The binder covers one face of a helix in the toxin RelE from an unclassified Mesorhizobium, along with the loop that follows it. The surface is mixed, with exposed hydrophobic side chains set among polar and charged ones. The binder is a nanobody, numbered sequentially along its chain rather than by an antibody scheme.

Target sequence: MTRQVLYIASSEKDLKQFPIEVKQEVVFALRVAQDGGKSRYAVPMVGFNGASVPEIILNHNGDAYRAVYTVRFKEAVYVLHAFMKKSKVGSVTPRADMNLIRRRLKEAEAHYQRYFVRKIERQQNGDT

Starting nanobody: EVQLVESGGGLVQAGGSLRLSCVASGITISNRYMAWYRQPPGNERDWVATILKDRTAYADSVKGRFTVSRDNAKNTLYLQMNSLEPEDTATYYCWDGVDEIWGQGTLVTVSS

Computed backbone of the complex, before any changes:
């Protein structure tokens, strides 16, 4: 079963601002994730249980571009955050970005319940 | 204006081979994220294969039988389809993953 790609909050707008070469790599990785695969550039984020929240980190012209998504849900891949780190110092995800990712994961969980659970209920009740 | 034009579809017996072509205009496809999708009759459009630079990925149902490639000089994307099965019957679409542009599709029918 192929998952849909869905974007939380500004994540799509932020991803579209990435350089084309970086954006292409992220979209390729999301395509692989839609079929349950794992891109070789995707690494599970530390601080989330299991491997359900991968991150792609790509260097381009001295900047590190990061795209975070979740494969936790059977019918959807949610893109949670796309951002760039300007500094060559440190590979650690900033605390503010980690907090945003956690909040958007909760938003993705809520959206999944409303959209996919209610969609299933609507289909089961569609004769009414 | 970006245009993608597929060709090479047709009727083929199970076990046969076809090569689909997608000629691009308005863009240069070298190093570009391109893909093939297919829509079986009465079904949703399914991903088949993707190429980015020299890397490829394939849906499990076509792995080992289909090969995506490109000819940069002709600005053309190819899908070589071998060992065709009736389940491969579909309209095949070329897709530009950068601008999200679709071609018009080419019909492949695989008879048993």

Every structure and binding outcome here is computed, and none has been measured.

At the start, the nanobody's Y33 in CDR1 lies against the target's Q24, V27 and F28. From CDR2, T50, L52 and A57 gather around F28, while K53 and R55 form salt bridges with the target's E25. Framework W47 meets the target's R31, and V98 in CDR3 reaches I20 and Q24. All substitutions are in the nanobody, and each variant is compared with the template, the best design up to that point.

## N31G and R55Q

The interface after N31G and R55Q is plausibly less stable, and the template stays. N31 in CDR1 only grazes the target's Q24, whereas R55 in CDR2 pairs with E25. The variant cannot be placed reliably on the target. Glutamine gives up the charge pairing and glycine may loosen CDR1, so either could be responsible.

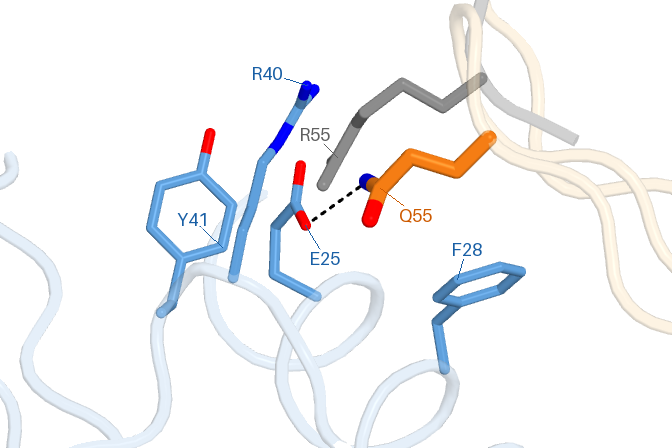
R55Q near the target's E25, F28, R40 and Y41, with the old side chain gray, the new one orange and target residues blue. Dashes in these pictures mark polar contacts in a single prediction; the text goes by what most predictions agree on, which may be fewer bonds.

## G97Y and V98L

Modelling G97Y with V98L suggests better binding. In CDR3, G97 makes no consistent contact, but tyrosine lies against the target's K23, Q24 and V27. Leucine retains the contacts of V98 with I20 and Q24, and the nanobody's N31 gains a backbone hydrogen bond with Q24. The ring probably covers surface that glycine leaves bare, though neither substitution is tested alone. Both enter the template.

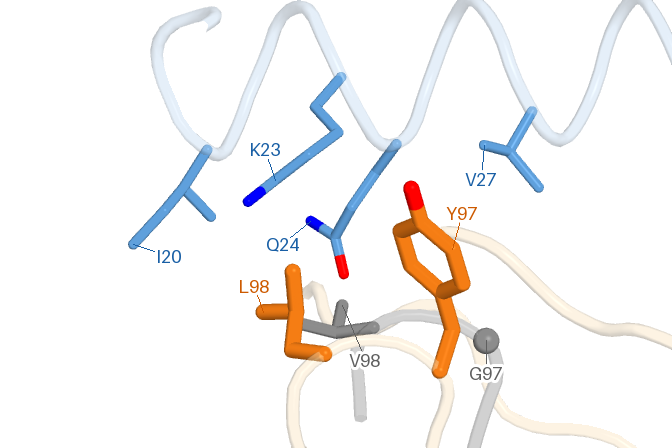
G97Y and V98L beside the target's I20, K23, Q24 and V27.

## L52I

For L52I, the prediction is much worse binding. L52 in CDR2 rests against the target's Q24, E25 and F28, and with isoleucine no dependable binding mode emerges. The two residues share size and hydrophobicity, which suggests that exact shape matters here. The template keeps leucine.

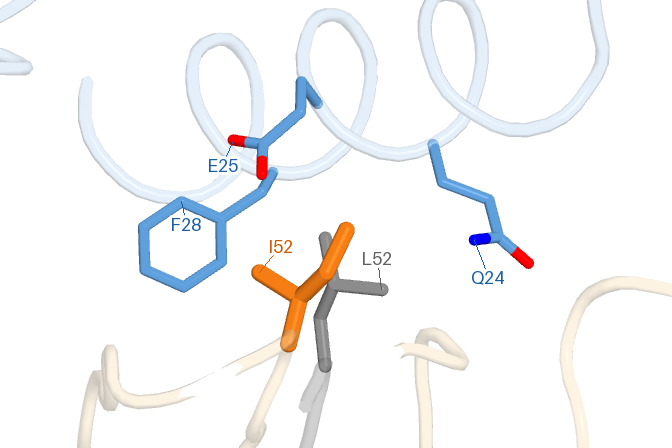
L52I with the target's Q24, E25 and F28.

## L52F and R55T

Incorporating L52F and R55T is expected to reduce affinity sharply, so neither is kept. Phenylalanine puts a larger, rigid group where leucine meets the target's Q24, E25 and F28. Threonine removes an arginine that, despite sitting near the like-charged R40 of the target, pairs with E25 and leans on F28. The variant's placement is uncertain, and crowding or the lost charge could explain it.

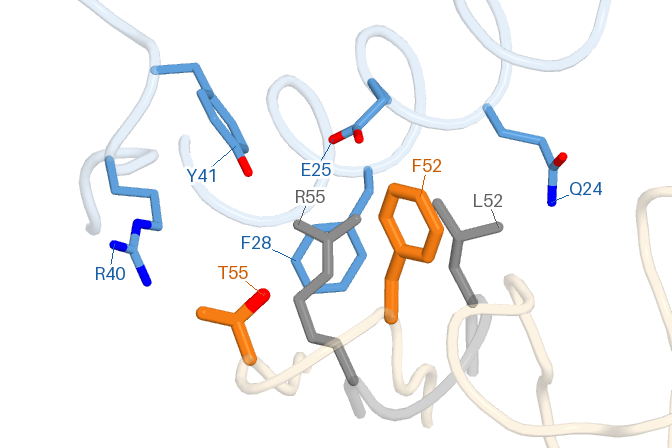
L52F and R55T near the target's Q24, E25, F28, R40 and Y41.

## L98K

The nanobody carrying L98K is predicted to outperform the template, and replaces it. Leucine at this CDR3 position touches the target's I20 and Q24. Lysine touches only I20, which the neighbouring Y97 now reaches too. Lysine's hydrocarbon stem can cover a hydrophobic residue while its tip stays in water, but no new salt bridge appears, and the contacts only partly explain the gain.

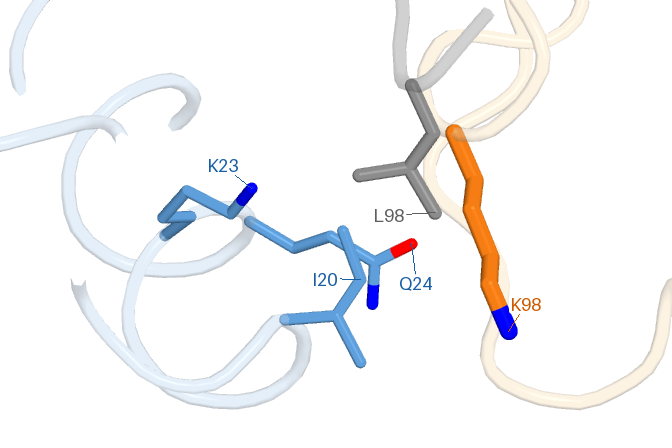
L98K beside the target's I20, K23 and Q24.

## Y33F and Y58F

The computed verdict on Y33F with Y58F is greatly reduced binding. F33 still lies against the target's Q24, V27 and F28, but the backbone hydrogen bonds linking Q24 to the nanobody's positions 33 and 31 both disappear. In CDR2, position 58 loses its faint contact with the target's D35. Each substitution removes a hydroxyl, and the lost bonding to Q24 is a plausible cause in this pose. Both tyrosines stay.

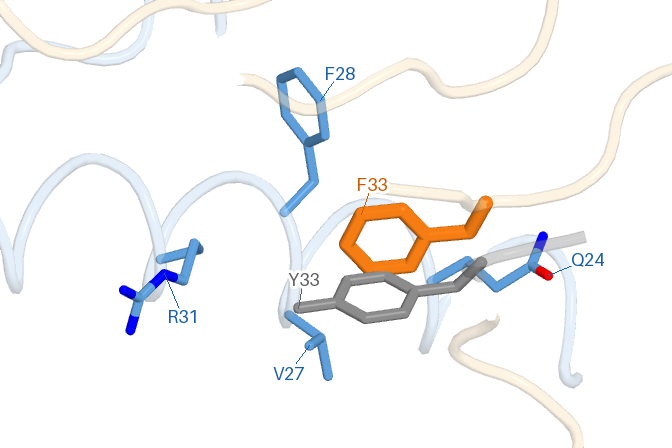
Y33F against the target's Q24, V27, F28 and R31.

## K53N and K98D

The interface after K53N and K98D is plausibly far less stable, and the pair is dropped. Asparagine in CDR2 only brushes the target's E25, where lysine forms a salt bridge. D98 keeps the I20 contact and adds a hydrogen bond to Q24, and the nanobody's W47 gains contact with D35, but N31 and Y33 lose their backbone hydrogen bonds with Q24. Removing positive charge and adding negative charge probably suits this acidic end of the helix poorly.

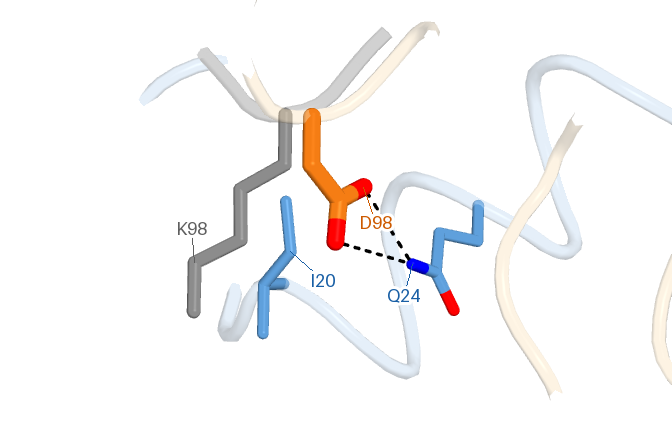
K98D with the target's I20 and Q24.

## D54R

Modelling D54R suggests essentially unchanged binding. Position 54 sits between K53 and R55 in CDR2, yet neither aspartate nor arginine makes lasting contact with the target. Extra positive charge seems to offer little when it reaches no partner. The template keeps D54.

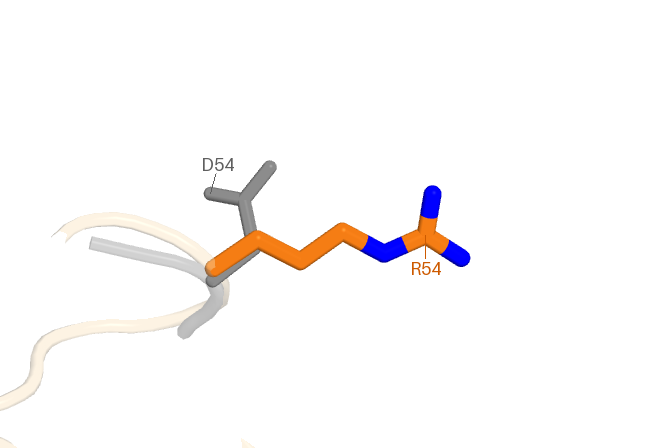
D54R, with no target residue close enough to be drawn.

## R32Y and L52V

For R32Y with L52V, the prediction is no real difference, and the template stands. In CDR1, position 32 trades a marginal contact with the target's Q24 for packing against I20. V52 holds Q24 and F28 but no longer reaches E25. A gain may offset a loss, or both may be neutral. Valine branches near the backbone as isoleucine does, so branching alone is unlikely to explain the L52I result.

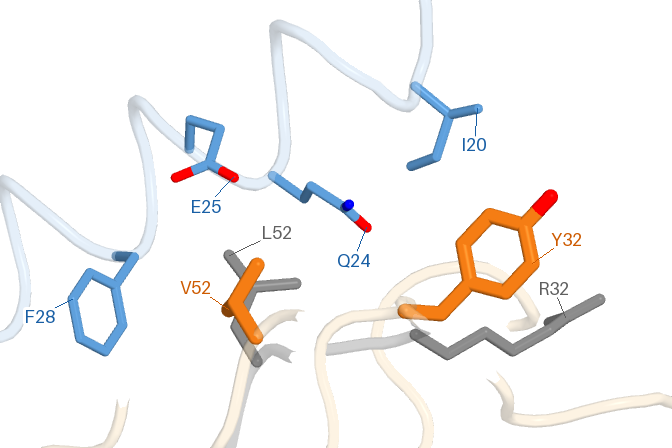
R32Y and L52V near the target's I20, Q24, E25 and F28.

## Y33R

Incorporating Y33R is expected to cut affinity severely, and it is not kept. Tyrosine bonds with the target's Q24 and covers V27 and F28, whereas the arginine variant finds no reliable position. A charged group is probably costly to bury on this hydrophobic patch, especially near the target's R31.

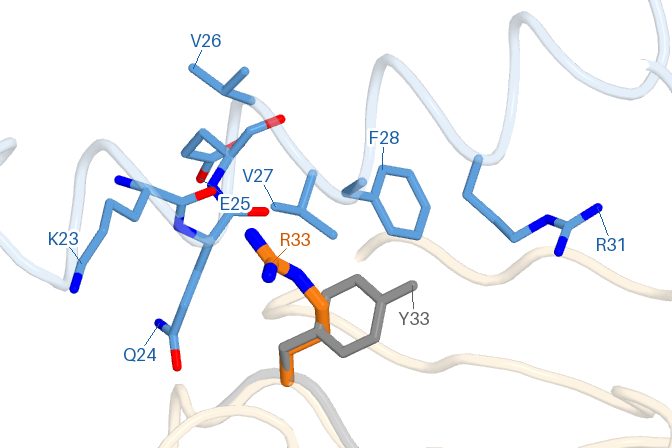
Y33R, with the variant laid onto the earlier design's pose, near the target's Q24, V27, F28 and R31.

## Y33K and L52D

The nanobody carrying Y33K and L52D is predicted to fall far short of the template, which stays. Both original residues cover the target's Q24 and F28, and with charges in their place the model cannot settle on a complex. Burying those charges is probably unfavourable, and D52 would also face the target's acidic E25.

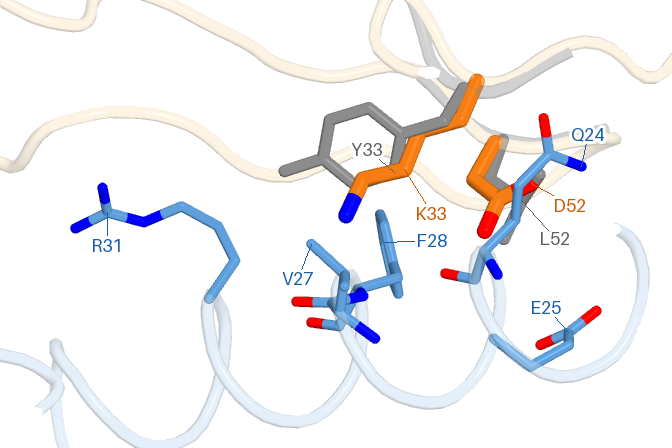
Y33K and L52D, with the variant laid onto the earlier design's pose, near the target's Q24, E25, V27, F28 and R31.

## Y33Q and Y58H

The computed verdict on Y33Q with Y58H is much weaker binding, and neither is adopted. No trustworthy complex results. Glutamine can form hydrogen bonds but offers the target's V27 and F28 little hydrophobic surface. Since Y58 only skims D35, position 33 is the likelier cause, though the pairing leaves that open.

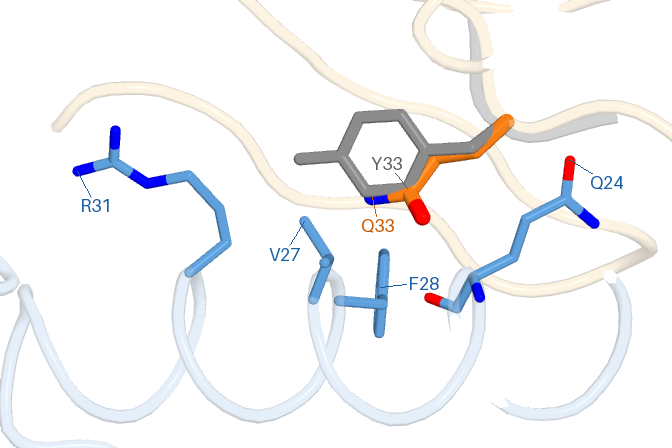
Y33Q, with the variant laid onto the earlier design's pose, near the target's Q24, V27, F28 and R31.

## Y33S and K53Y

The interface after Y33S and K53Y is plausibly much less stable, so the template is unchanged. Serine retains a hydroxyl but is probably too small to cover the target's V27 and F28, and tyrosine at 53 cannot form the salt bridge with E25. Either loss could explain why the variant has no well-defined placement.

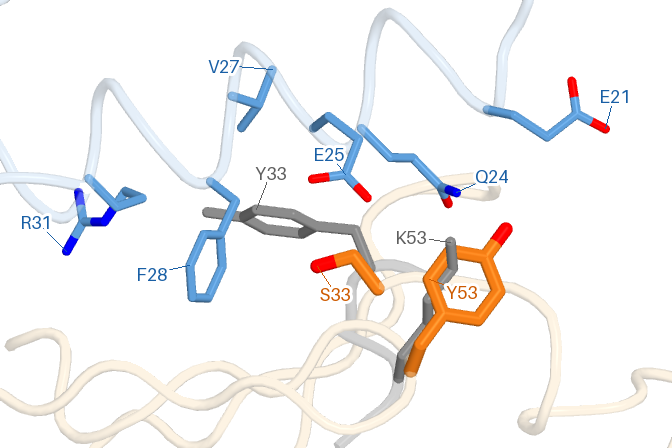
Y33S and K53Y near the target's Q24, E25, V27 and F28.

## R55K and Y97F

Modelling R55K with Y97F suggests about the same binding. Like arginine, K55 pairs with the target's E25 and leans on F28. Like tyrosine, F97 covers I20, K23, Q24 and V27. What seems to count is a long cation at 55 and a ring at 97, whose hydroxyl looks dispensable. The template keeps R55 and Y97.

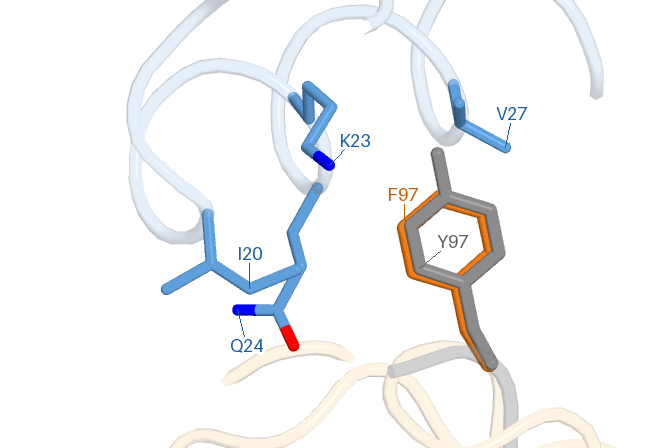
Y97F against the target's I20, K23, Q24 and V27.

## K98T

For K98T, the prediction is little difference, and lysine stays. Threonine preserves the contact with the target's I20. Elsewhere, the nanobody's R55 gains contact with R40, and Y33 loses its packing against Q24. Positive charge at 98 therefore appears unnecessary.

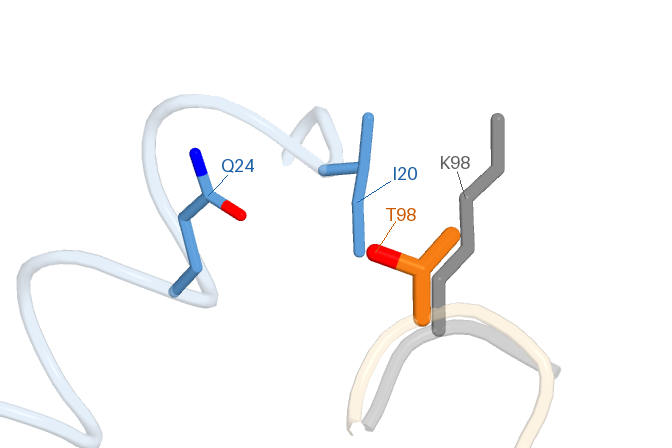
K98T beside the target's I20 and Q24.

## Y33G and L52D

Incorporating Y33G and L52D is expected to lower affinity greatly, and both are discarded. Glycine removes the side chain covering the target's V27 and F28, while aspartate replaces leucine's packing with a negative charge beside E25. The resulting complex is too uncertain to read, plausibly because F28 loses hydrophobic cover from both loops.

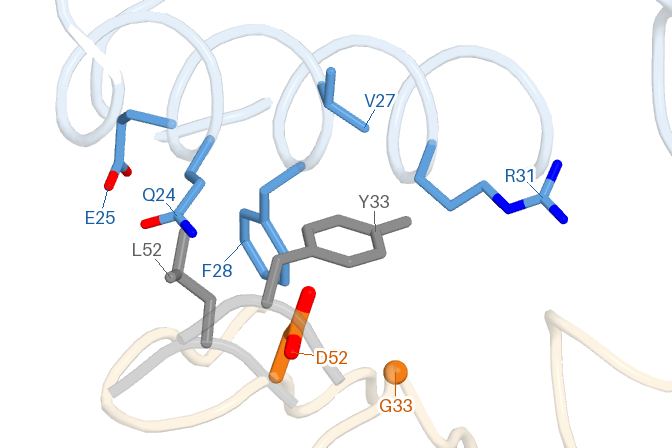
Y33G and L52D near the target's Q24, E25, V27, F28 and R31.

## Y33E and Y58K

The nanobody carrying Y33E and Y58K is predicted to bind far less well than the template, which is retained. Glutamate might in principle pair with the target's R31, and lysine with the D35 that Y58 grazes, but no credible docking emerges. With the arginine and lysine variants at 33, this suggests that neither charge can replace hydrophobic contact with V27 and F28.

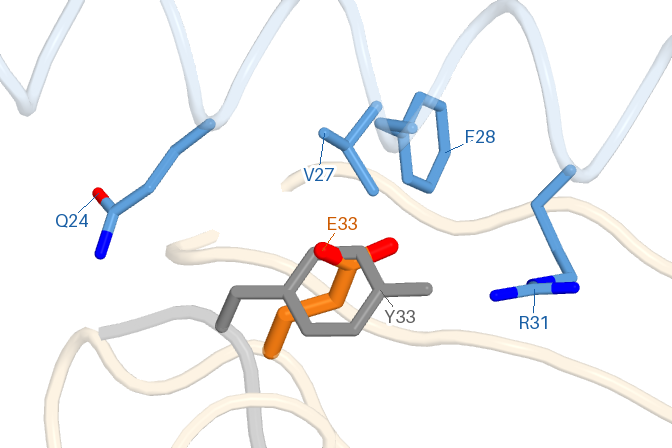
Y33E near the target's Q24, V27, F28 and R31.

## Y33I and K53R

The computed verdict on Y33I with K53R is improved binding, and both enter the template. I33 still covers the target's V27 and F28 but no longer touches or bonds with Q24. R53 keeps the salt bridge with E25 and adds its own hydrogen bond to Q24.

The nanobody also shifts on the target. Its framework Y37 now hydrogen bonds with the target's R31 and D35, while W47 leaves R31, A57 leaves F28 and Y97 leaves I20. The smaller isoleucine may permit this reseating while arginine takes over the bonding to Q24, compensation that the Y33F variant lacks. Neither substitution can be credited alone.

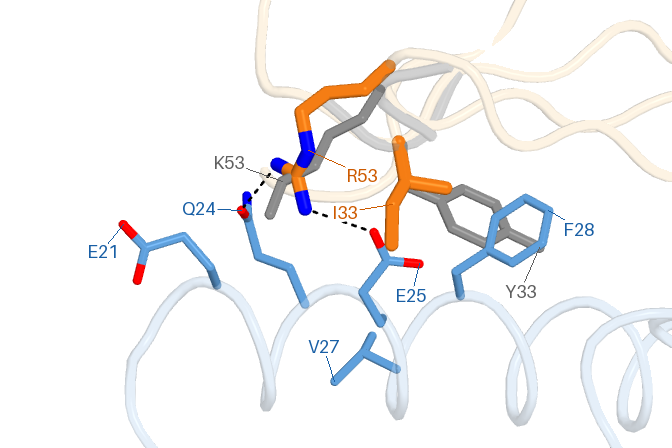
Y33I and K53R, with the old binder laid onto the new pose, near the target's E21, Q24, E25, V27 and F28.

## What the target wants

The best design overall carries Y33I, K53R, G97Y and V98K. Its interface is modelled with confidence, and it is predicted to bind far better than the starting nanobody.

Final nanobody: EVQLVESGGGLVQAGGSLRLSCVASGITISNRIMAWYRQPPGNERDWVATILRDRTAYADSVKGRFTVSRDNAKNTLYLQMNSLEPEDTATYYCWDYKDEIWGQGTLVTVSS

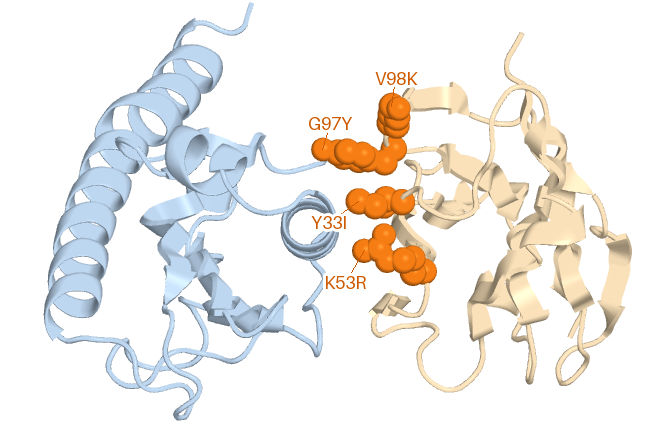
The whole final complex, with the target pale blue, the nanobody pale orange and side chains that differ from the start as orange spheres.

The predictions favor hydrophobic cover over the target's V27 and F28, supplied by nanobody positions 33 and 52 with support from T50 and Y97. Position 33 suits tyrosine in the original pose, or isoleucine alongside R53 in the shifted one. Leucine is the safest choice at 52, with valine tolerated alongside Y32. An aromatic ring suits 97.

Around that patch, they favor long, positive side chains at 53 and 55 for the target's E25, and hydrogen bonds to Q24, finally provided by N31 and R53. The final pose also uses the nanobody's framework: Y37 bonds with the target's R31 and D35, and W47 lies over V32, D35 and G37. A57 adds contact with V32, and W95 and Y97 flank R31. Positions 54 and 98 appear more permissive, and neither is part of the final interface.

The predictions argue against charged, polar or tiny replacements for tyrosine at 33, against isoleucine at 52, and against giving up bonds to Q24 without replacing them. Phenylalanine at 33, phenylalanine or aspartate at 52, and neutral residues at 53 or 55 are also best avoided, although that evidence comes only from paired substitutions.